# Nanobody mutations against a Methylobacterium PC4 domain protein

The target is a transcriptional coactivator p15 (PC4) C-terminal domain-containing protein from Methylobacterium.

Target sequence: MTEPRTFCSIRKGNSEEIRVRLAEYRGAAFVDIRAFAPVRHKGGEPVPTRNGVCISRLRLRELIVGLQAIEREEGGR

Starting nanobody, numbered sequentially: QVQLQESGGGLEQPGGSLRLSCATSGVDFDDYYIGWYRQAPGKQRELVATFIFGGNPIYADFVEGRFTISRDNAKNTVYLQMNGLRPEDTAVYYCHAEYYDRSTGRTYEYWGQGTQVTVSS

Co-folded model of the target and the binder:
């Protein structure tokens, strides 16, 4: 697997973005939520930074439940 | 210069436990993927567990919650706590570090010499 699948990108500041990806490393798949920033010599194509979290695919439901709880609270304002 | 030295392997019975250690030098845990691989006789080397930069670790599916990777930054040491050992866990276990040079896009890999884990059937 040469490239993770990005499911959304969220703007962060002027030049960074938060990517939500289904990533793979050496046969292990995981959910990755991480800041990407441009590198000048690569034509501005963003690369991953160390600012992020990896979440096991087995724990994805727990993340979704938490995010839905936040969304429900914000929607009831 | 990156140096990796494993220890803690040995012979165990099914259901037993072992703790592997990897002494490191030349590795900044926040800038490297660092973790454990294994290679059983006649098989290819496969990931067991690794830290992604200074963040959360990931585990291969076969670990099934039985192994825990941890680290002690003050001692420059990475550990693999192996519980619920099974005969299929028999392998040479290697410490591995991978550096991703963000400025060039190149990766560099470093391997220890390995430590044998044998789980009797």
């Amino acid at each position: 697997m040469t490239e993770p699948r990005t499911f959304c990108s969220i703007r962060k500041g002027n030049s960074e973005e938060i990517r939500v990806r289904l990533a793979e490393y050496r046969g292990a798949a995981f959910v990755d939520i991480r800041a990407f920033a441009p590198v000048r010599h690569k034509g501005g194509e963003p690369v991953p930074t160390r600012n992020g979290v990896c979440i096991s695919r087995l724990r994805l439901r727990e993340l979704i439940v938490g995010l839905q709880a936040i969304e429900r609270e914000e929607g009831g304002r | 210069q990156v140096q990796l030295q494993e220890s803690g392997g040995g012979l165990e019975q099914p259901g037993g436990s072992l703790r592997l250690s990897c002494a490191t030098s030349g590795v900044d845990f926040d800038d490297y993927y660092i973790g454990w691989y294994r290679q059983a006789p006649g098989k290819q080397r496969e990931l067991v567990a690794t830290f992604i930069f200074g963040g959360n670790p990931i585990y291969a599916d076969f670990v099934e919650g039985r192994f825990t990777i941890s680290r002690d930054n003050a001692k420059n040491t990475v550990y693999l706590q192996m519980n619920g050992l099974r005969p299929e866990d028999t392998a040479v276990y290697y410490c591995h570090a991978e550096y991703y040079d963000r400025s060039t896009g190149r990766t560099y890999e470093y391997w220890g010499q390995g430590t044998q884990v044998t789980v009797s059937s």

All structures and effects on binding described here are computed, not measured.

## Ile58 to Val, Glu109 to Tyr

Q: What does a shorter CDR2 side chain do alongside a CDR3 aromatic?

A: Predicted affinity falls. In the parent, the best design so far, Ile58 touches target Tyr25, Phe30 and Cys54, while Glu109 forms a salt bridge with target Arg26. The mutant cannot be placed reliably, so either loss could matter.

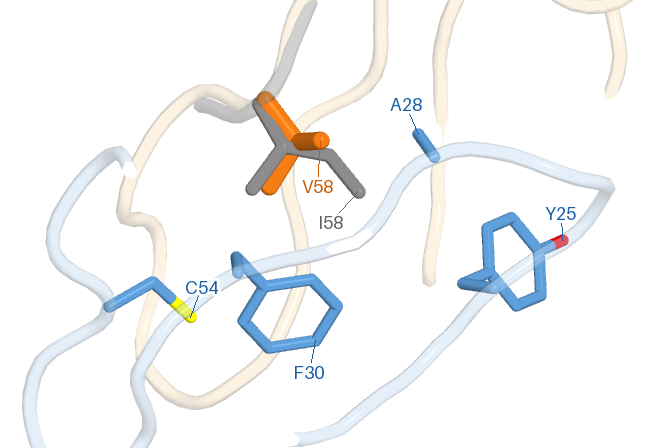
Ile58 to Val, overlaid on the parent's pose near target Tyr25, Phe30 and Cys54 (old side chain gray, new orange, target blue). Each close-up shows one of several predicted models, with close polar atoms joined by dashes; some don't hold up in repeat predictions, and the text doesn't count them.

## Tyr33 to Phe, Ile58 to Leu

Q: How do conservative mutations in CDR1 and CDR2 fare?

A: They are predicted to be beneficial, and this mutant becomes the parent. Phe33 still rests against target Tyr25. Leu58 keeps target Tyr25 and Phe30, trading Cys54 for Ala28, while binder Phe53 gains target Phe30, Arg34 and Pro48. Better hydrophobic fit is a plausible cause.

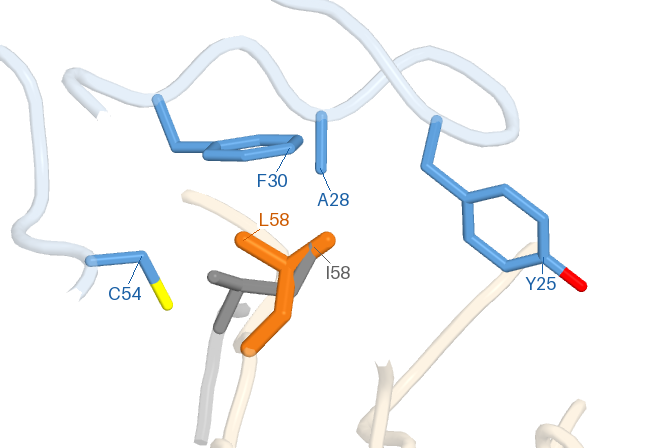
Ile58 to Leu beside target Tyr25, Ala28, Phe30 and Cys54.

## Gly54 to Ile, Glu109 to Asp

Q: What follows from adding CDR2 bulk and shortening a CDR3 acid?

A: The pair is predicted to be very harmful. No dependable pose emerges. Gly54 has no stable target contact, but isoleucine might crowd its loop, and aspartate might fall short of target Arg26.

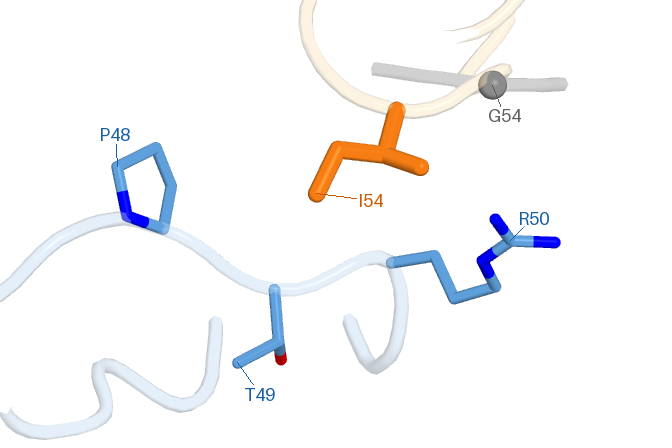
Gly54 to Ile near target Pro48, Thr49 and Arg50.

## Pro57 to Glu, Tyr100 to Arg

Q: What happens with new charges in CDR2 and CDR3?

A: The mutant outperforms in silico and replaces the parent. Position 57 only grazes target Cys54 before and after, and position 100 makes no lasting target contact, so the contacts leave this gain unexplained.

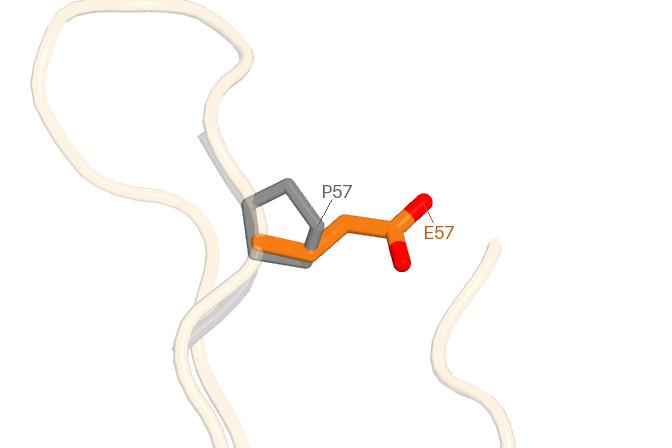
Pro57 to Glu, with no target residue close enough to draw.

## Phe53 to Tyr, Asn56 to Thr

Q: What do two new hydroxyls in CDR2 do?

A: Predicted affinity rises sharply, and both mutations are carried forward. Tyr53 leaves target Phe30, keeps Arg34 and Pro48, and hydrogen-bonds to Arg21. Thr56 retains the hydrogen bond to target Arg34 and the Cys54 contact, exchanging a bond to the Gly52 backbone for packing on Val53. Binder Asp61 also gains a hydrogen bond to target Ser56. This mutant alone cannot apportion the credit.

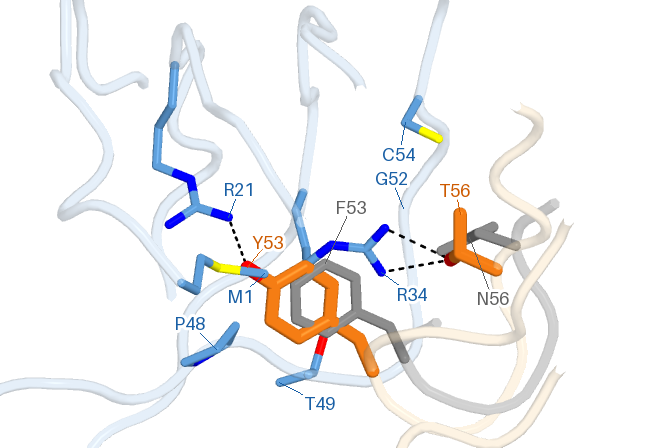
Phe53 to Tyr and Asn56 to Thr among target Arg21, Arg34, Pro48 and Cys54.

## Tyr53 to Asn, Glu109 to Tyr

Q: How does removing a ring from CDR2 and adding one to CDR3 turn out?

A: This mutant badly underperforms in silico. Its pose is uncertain, but asparagine probably cannot replace the ring's packing on target Arg34 and Pro48, and tyrosine cannot form a salt bridge with target Arg26.

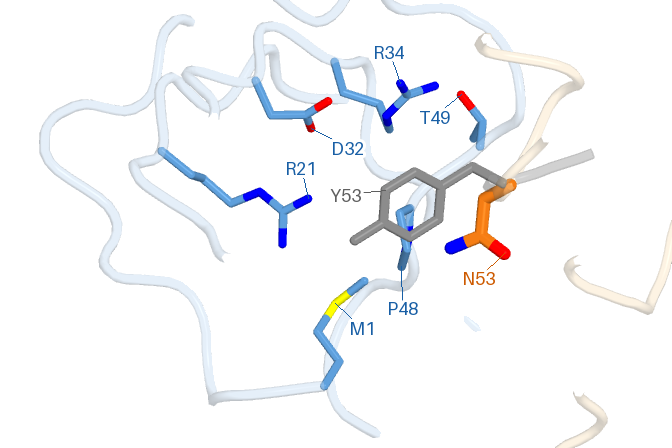
Tyr53 to Asn, overlaid on the parent's pose near target Arg21, Arg34 and Pro48.

## Thr50 to Val, Leu58 to Ile

Q: What comes of two similarly sized replacements in CDR2?

A: They are predicted to be deleterious. Val50 touches target Tyr25 as threonine does, but Ile58 loses target Tyr25 and Ala28, and binder Thr56 loses target Val53. Leucine's branching, farther from the backbone, may fit this patch better.

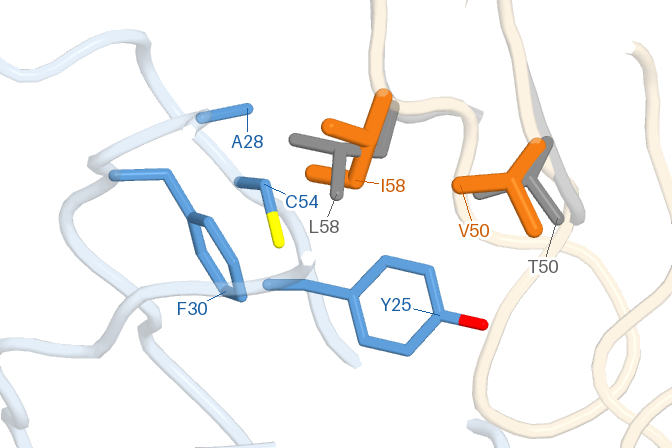
Leu58 to Ile and Thr50 to Val beside target Tyr25, Ala28, Phe30 and Cys54.

## Gly54 to Thr, Glu98 to Trp

Q: How do larger side chains in CDR2 and CDR3 fare?

A: Predicted affinity falls steeply. Gly54's backbone now hydrogen-bonds to target Arg50 in the parent, whereas Thr54 merely packs there. Glu98 hydrogen-bonds to target Tyr25 and pairs with Arg26, but Trp98 only brushes them. Losing these polar links likely explains the drop.

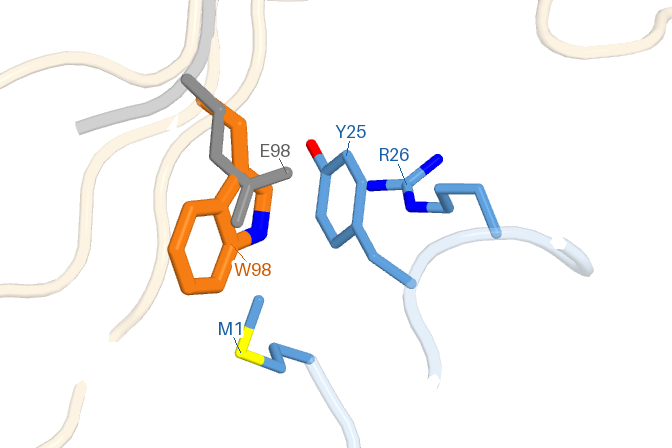
Glu98 to Trp near target Met1, Tyr25 and Arg26.

## Thr50 to Val, Glu57 to Tyr

Q: What if CDR2 becomes more hydrophobic?

A: The result is predicted to be strongly deleterious. Val50 stays against target Tyr25, and Tyr57, like glutamate, skims target Cys54. Binder Thr56 again loses target Val53, hinting that Val50 shifts the loop, though the contacts hardly explain so large a fall.

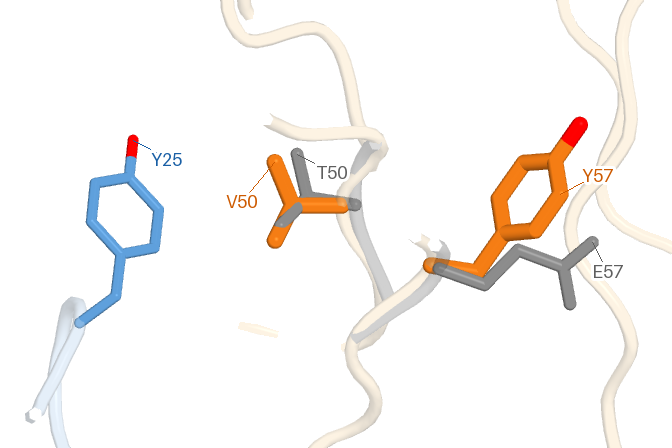
Thr50 to Val and Glu57 to Tyr, with target Tyr25.

## Tyr53 to Phe, Glu57 to Lys

Q: What do a hydroxyl removal and a charge reversal in CDR2 do?

A: Together they are predicted to be neutral, and the parent stays. Phe53 loses the hydrogen bond to target Arg21 but keeps Arg34 and Pro48, while Lys57 remains peripheral. Unless the effects cancel, neither that bond nor the acid is essential.

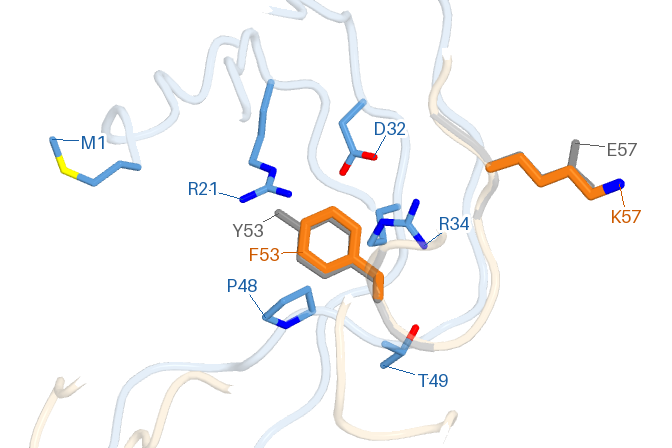
Tyr53 to Phe and Glu57 to Lys, with target Arg21, Arg34 and Pro48.

## Asp30 to Gly, Phe33 to Asp

Q: What happens when an acid moves along CDR1?

A: The move is predicted to be very harmful. Gly30 forfeits the salt bridge to target Arg50. Asp33 touches target Tyr25 but loses Met1, and binder Leu58 loses target Ala28 and Cys54. A carboxylate probably substitutes poorly for a ring here.

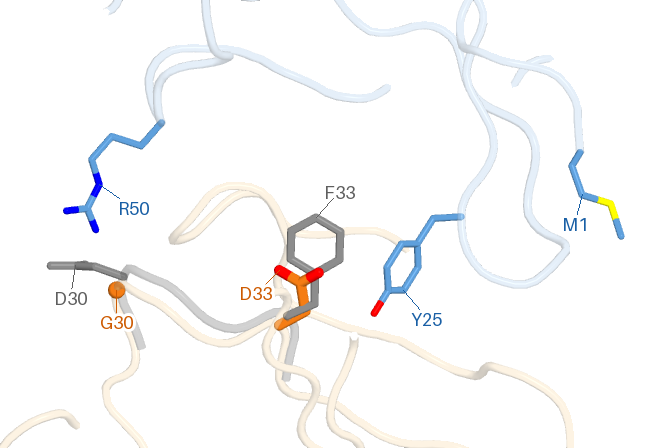
Phe33 to Asp and Asp30 to Gly near target Met1, Tyr25 and Arg50.

## Gly54 to Thr, Glu98 to Gly

Q: How does trading a CDR2 glycine for one in CDR3 fare?

A: The mutant underperforms in silico. Thr54 scarcely reaches target Arg50, and Gly98 gives up target Tyr25 and Arg26, although binder Tyr37 gains a hydrogen bond to Arg26. The loss is milder than with Thr54 and Trp98, suggesting that tryptophan there costs more than a gap.

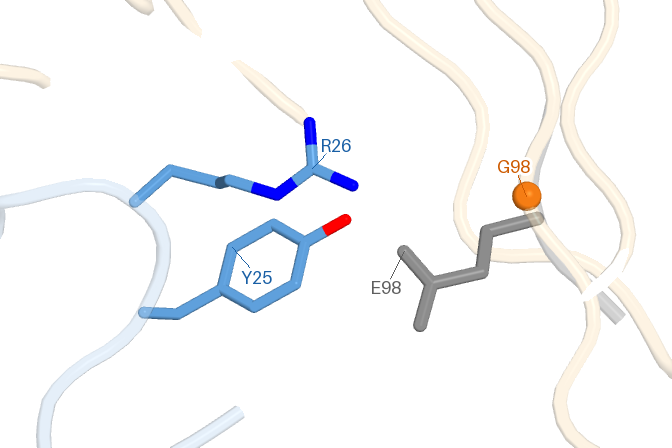
Glu98 to Gly beside target Tyr25 and Arg26.

## Gly54 to Trp, Leu58 to Glu

Q: What do a large ring and an acid do in CDR2?

A: Predicted affinity drops sharply. The mutant has no trustworthy pose. Tryptophan may crowd the backbone's approach to target Arg50, while glutamate would bring charge to the hydrophobic patch around target Phe30.

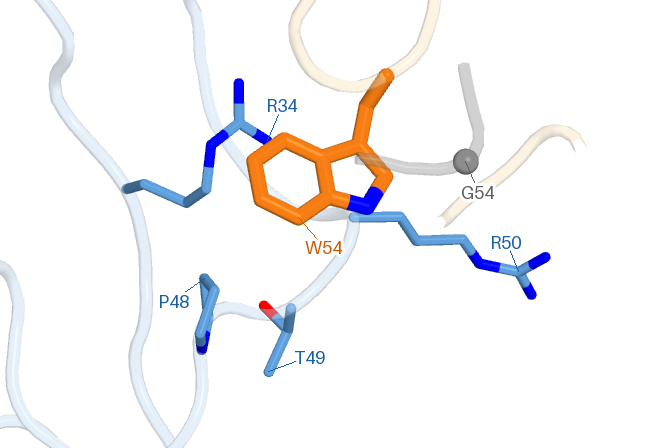
Gly54 to Trp near target Arg34, Pro48, Thr49 and Arg50.

## Thr56 to Ser, Glu98 to Met

Q: What follows from removing a CDR2 methyl and a CDR3 charge?

A: The combination is predicted to be harmful. Ser56 still hydrogen-bonds to target Arg34 but loses Val53 and Cys54. Met98 lies against target Tyr25 without glutamate's hydrogen bond or its salt bridge to Arg26. Each seems to do only part of the parent residue's job.

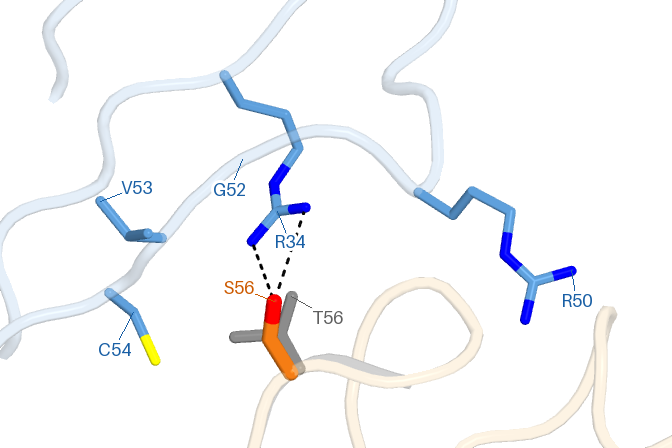
Thr56 to Ser near target Arg34, Val53 and Cys54.

## Phe33 to Leu, Tyr53 to Phe

Q: How does trimming aromatic residues in CDR1 and CDR2 turn out?

A: Predicted affinity falls. Leu33 keeps target Tyr25 but loses Met1, and Phe53 drops the bond to target Arg21. Since Phe53 is predicted to be harmless alongside Lys57, Leu33 is the likelier cause.

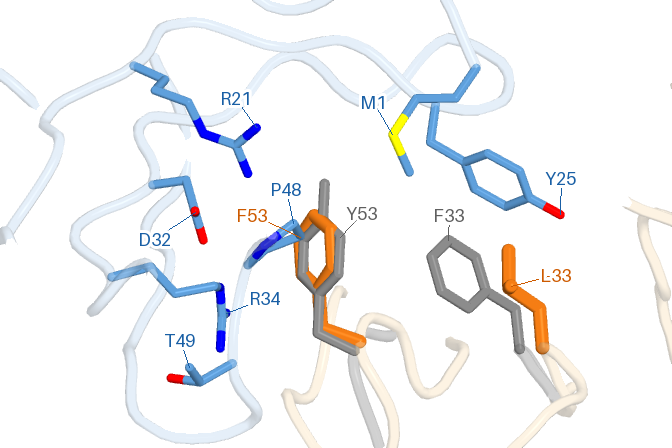
Tyr53 to Phe and Phe33 to Leu, with target Met1, Arg21, Tyr25 and Arg34.

## Thr56 to Asn, Glu57 to Lys

Q: What do an amide and a neighboring positive charge do in CDR2?

A: They are predicted to be strongly deleterious. Asn56 keeps target Arg34 and Cys54 but loses Val53, and binder Asp61 lets go of target Ser56. Lys57 remains marginal and appears tolerated alongside Phe53, pointing to threonine's loss as the main cost.

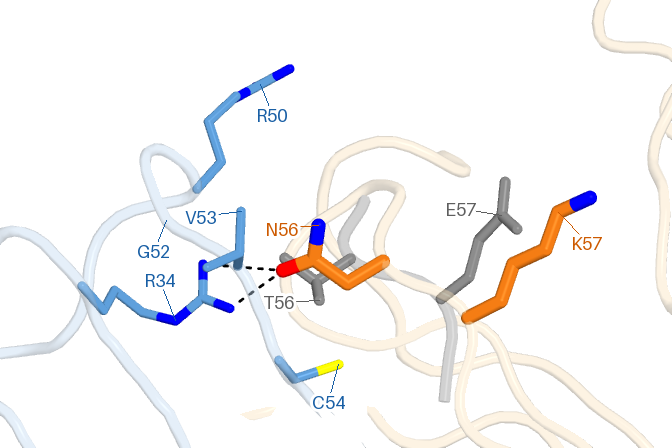
Thr56 to Asn and Glu57 to Lys, with target Arg34, Val53 and Cys54.

## Phe33 to Asp, Thr56 to Tyr

Q: What if CDR1 loses a ring and CDR2 gains one?

A: The mutant underperforms by a wide margin in silico. Asp33 loses target Met1 and hardly meets Tyr25. Tyr56 abandons target Arg34 and Val53, contacting Phe30, Cys54, Ile55 and the Ser56 backbone instead. These contacts apparently cannot offset the losses.

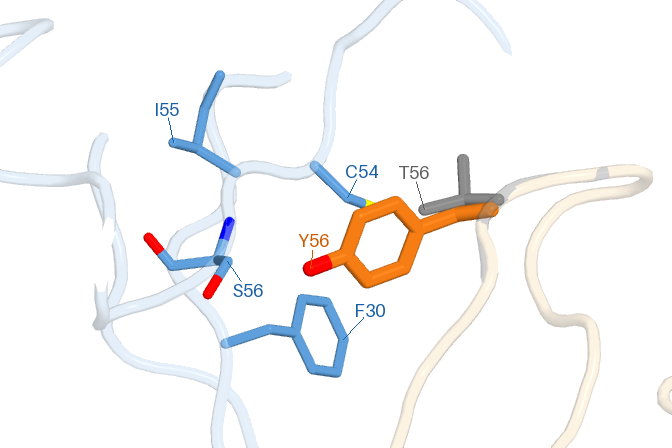
Thr56 to Tyr, with the parent overlaid on the new pose, near target Phe30, Cys54, Ile55 and Ser56.

## The final design

The best design carries Tyr33 to Phe, Phe53 to Tyr, Asn56 to Thr, Pro57 to Glu, Ile58 to Leu and Tyr100 to Arg. It far outperforms the starting nanobody in silico, with a moderately confident modelled interface.

Final sequence: QVQLQESGGGLEQPGGSLRLSCATSGVDFDDYFIGWYRQAPGKQRELVATFIYGGTELYADFVEGRFTISRDNAKNTVYLQMNGLRPEDTAVYYCHAEYRDRSTGRTYEYWGQGTQVTVSS

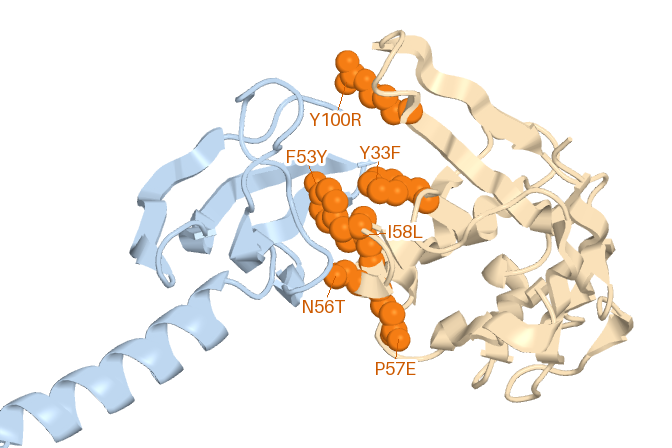
The final complex, with the target pale blue, the binder pale orange and mutated side chains as orange spheres.

## What this target wants

The predictions favor hydrophobic packing on the target's strands: binder Leu58 against Tyr25, Ala28, Phe30 and Cys54, and binder Phe33 against Tyr25 and Met1. Binder position 53 suits an aromatic ring beside target Arg34 and Pro48. Position 56 suits threonine, which both hydrogen-bonds to target Arg34 and packs on Val53.

The target's loop arginines pair with binder acids: Arg26 with Glu98 and Glu109, and Arg50 with Asp30. Binder Gly54 also offers its backbone to Arg50.

Because mutations come in pairs, individual preferences are inferences. Still, the predictions argue against removing or shortening those acids, enlarging binder Gly54, replacing binder Thr50 with valine, or putting acids at binder positions 33 and 58.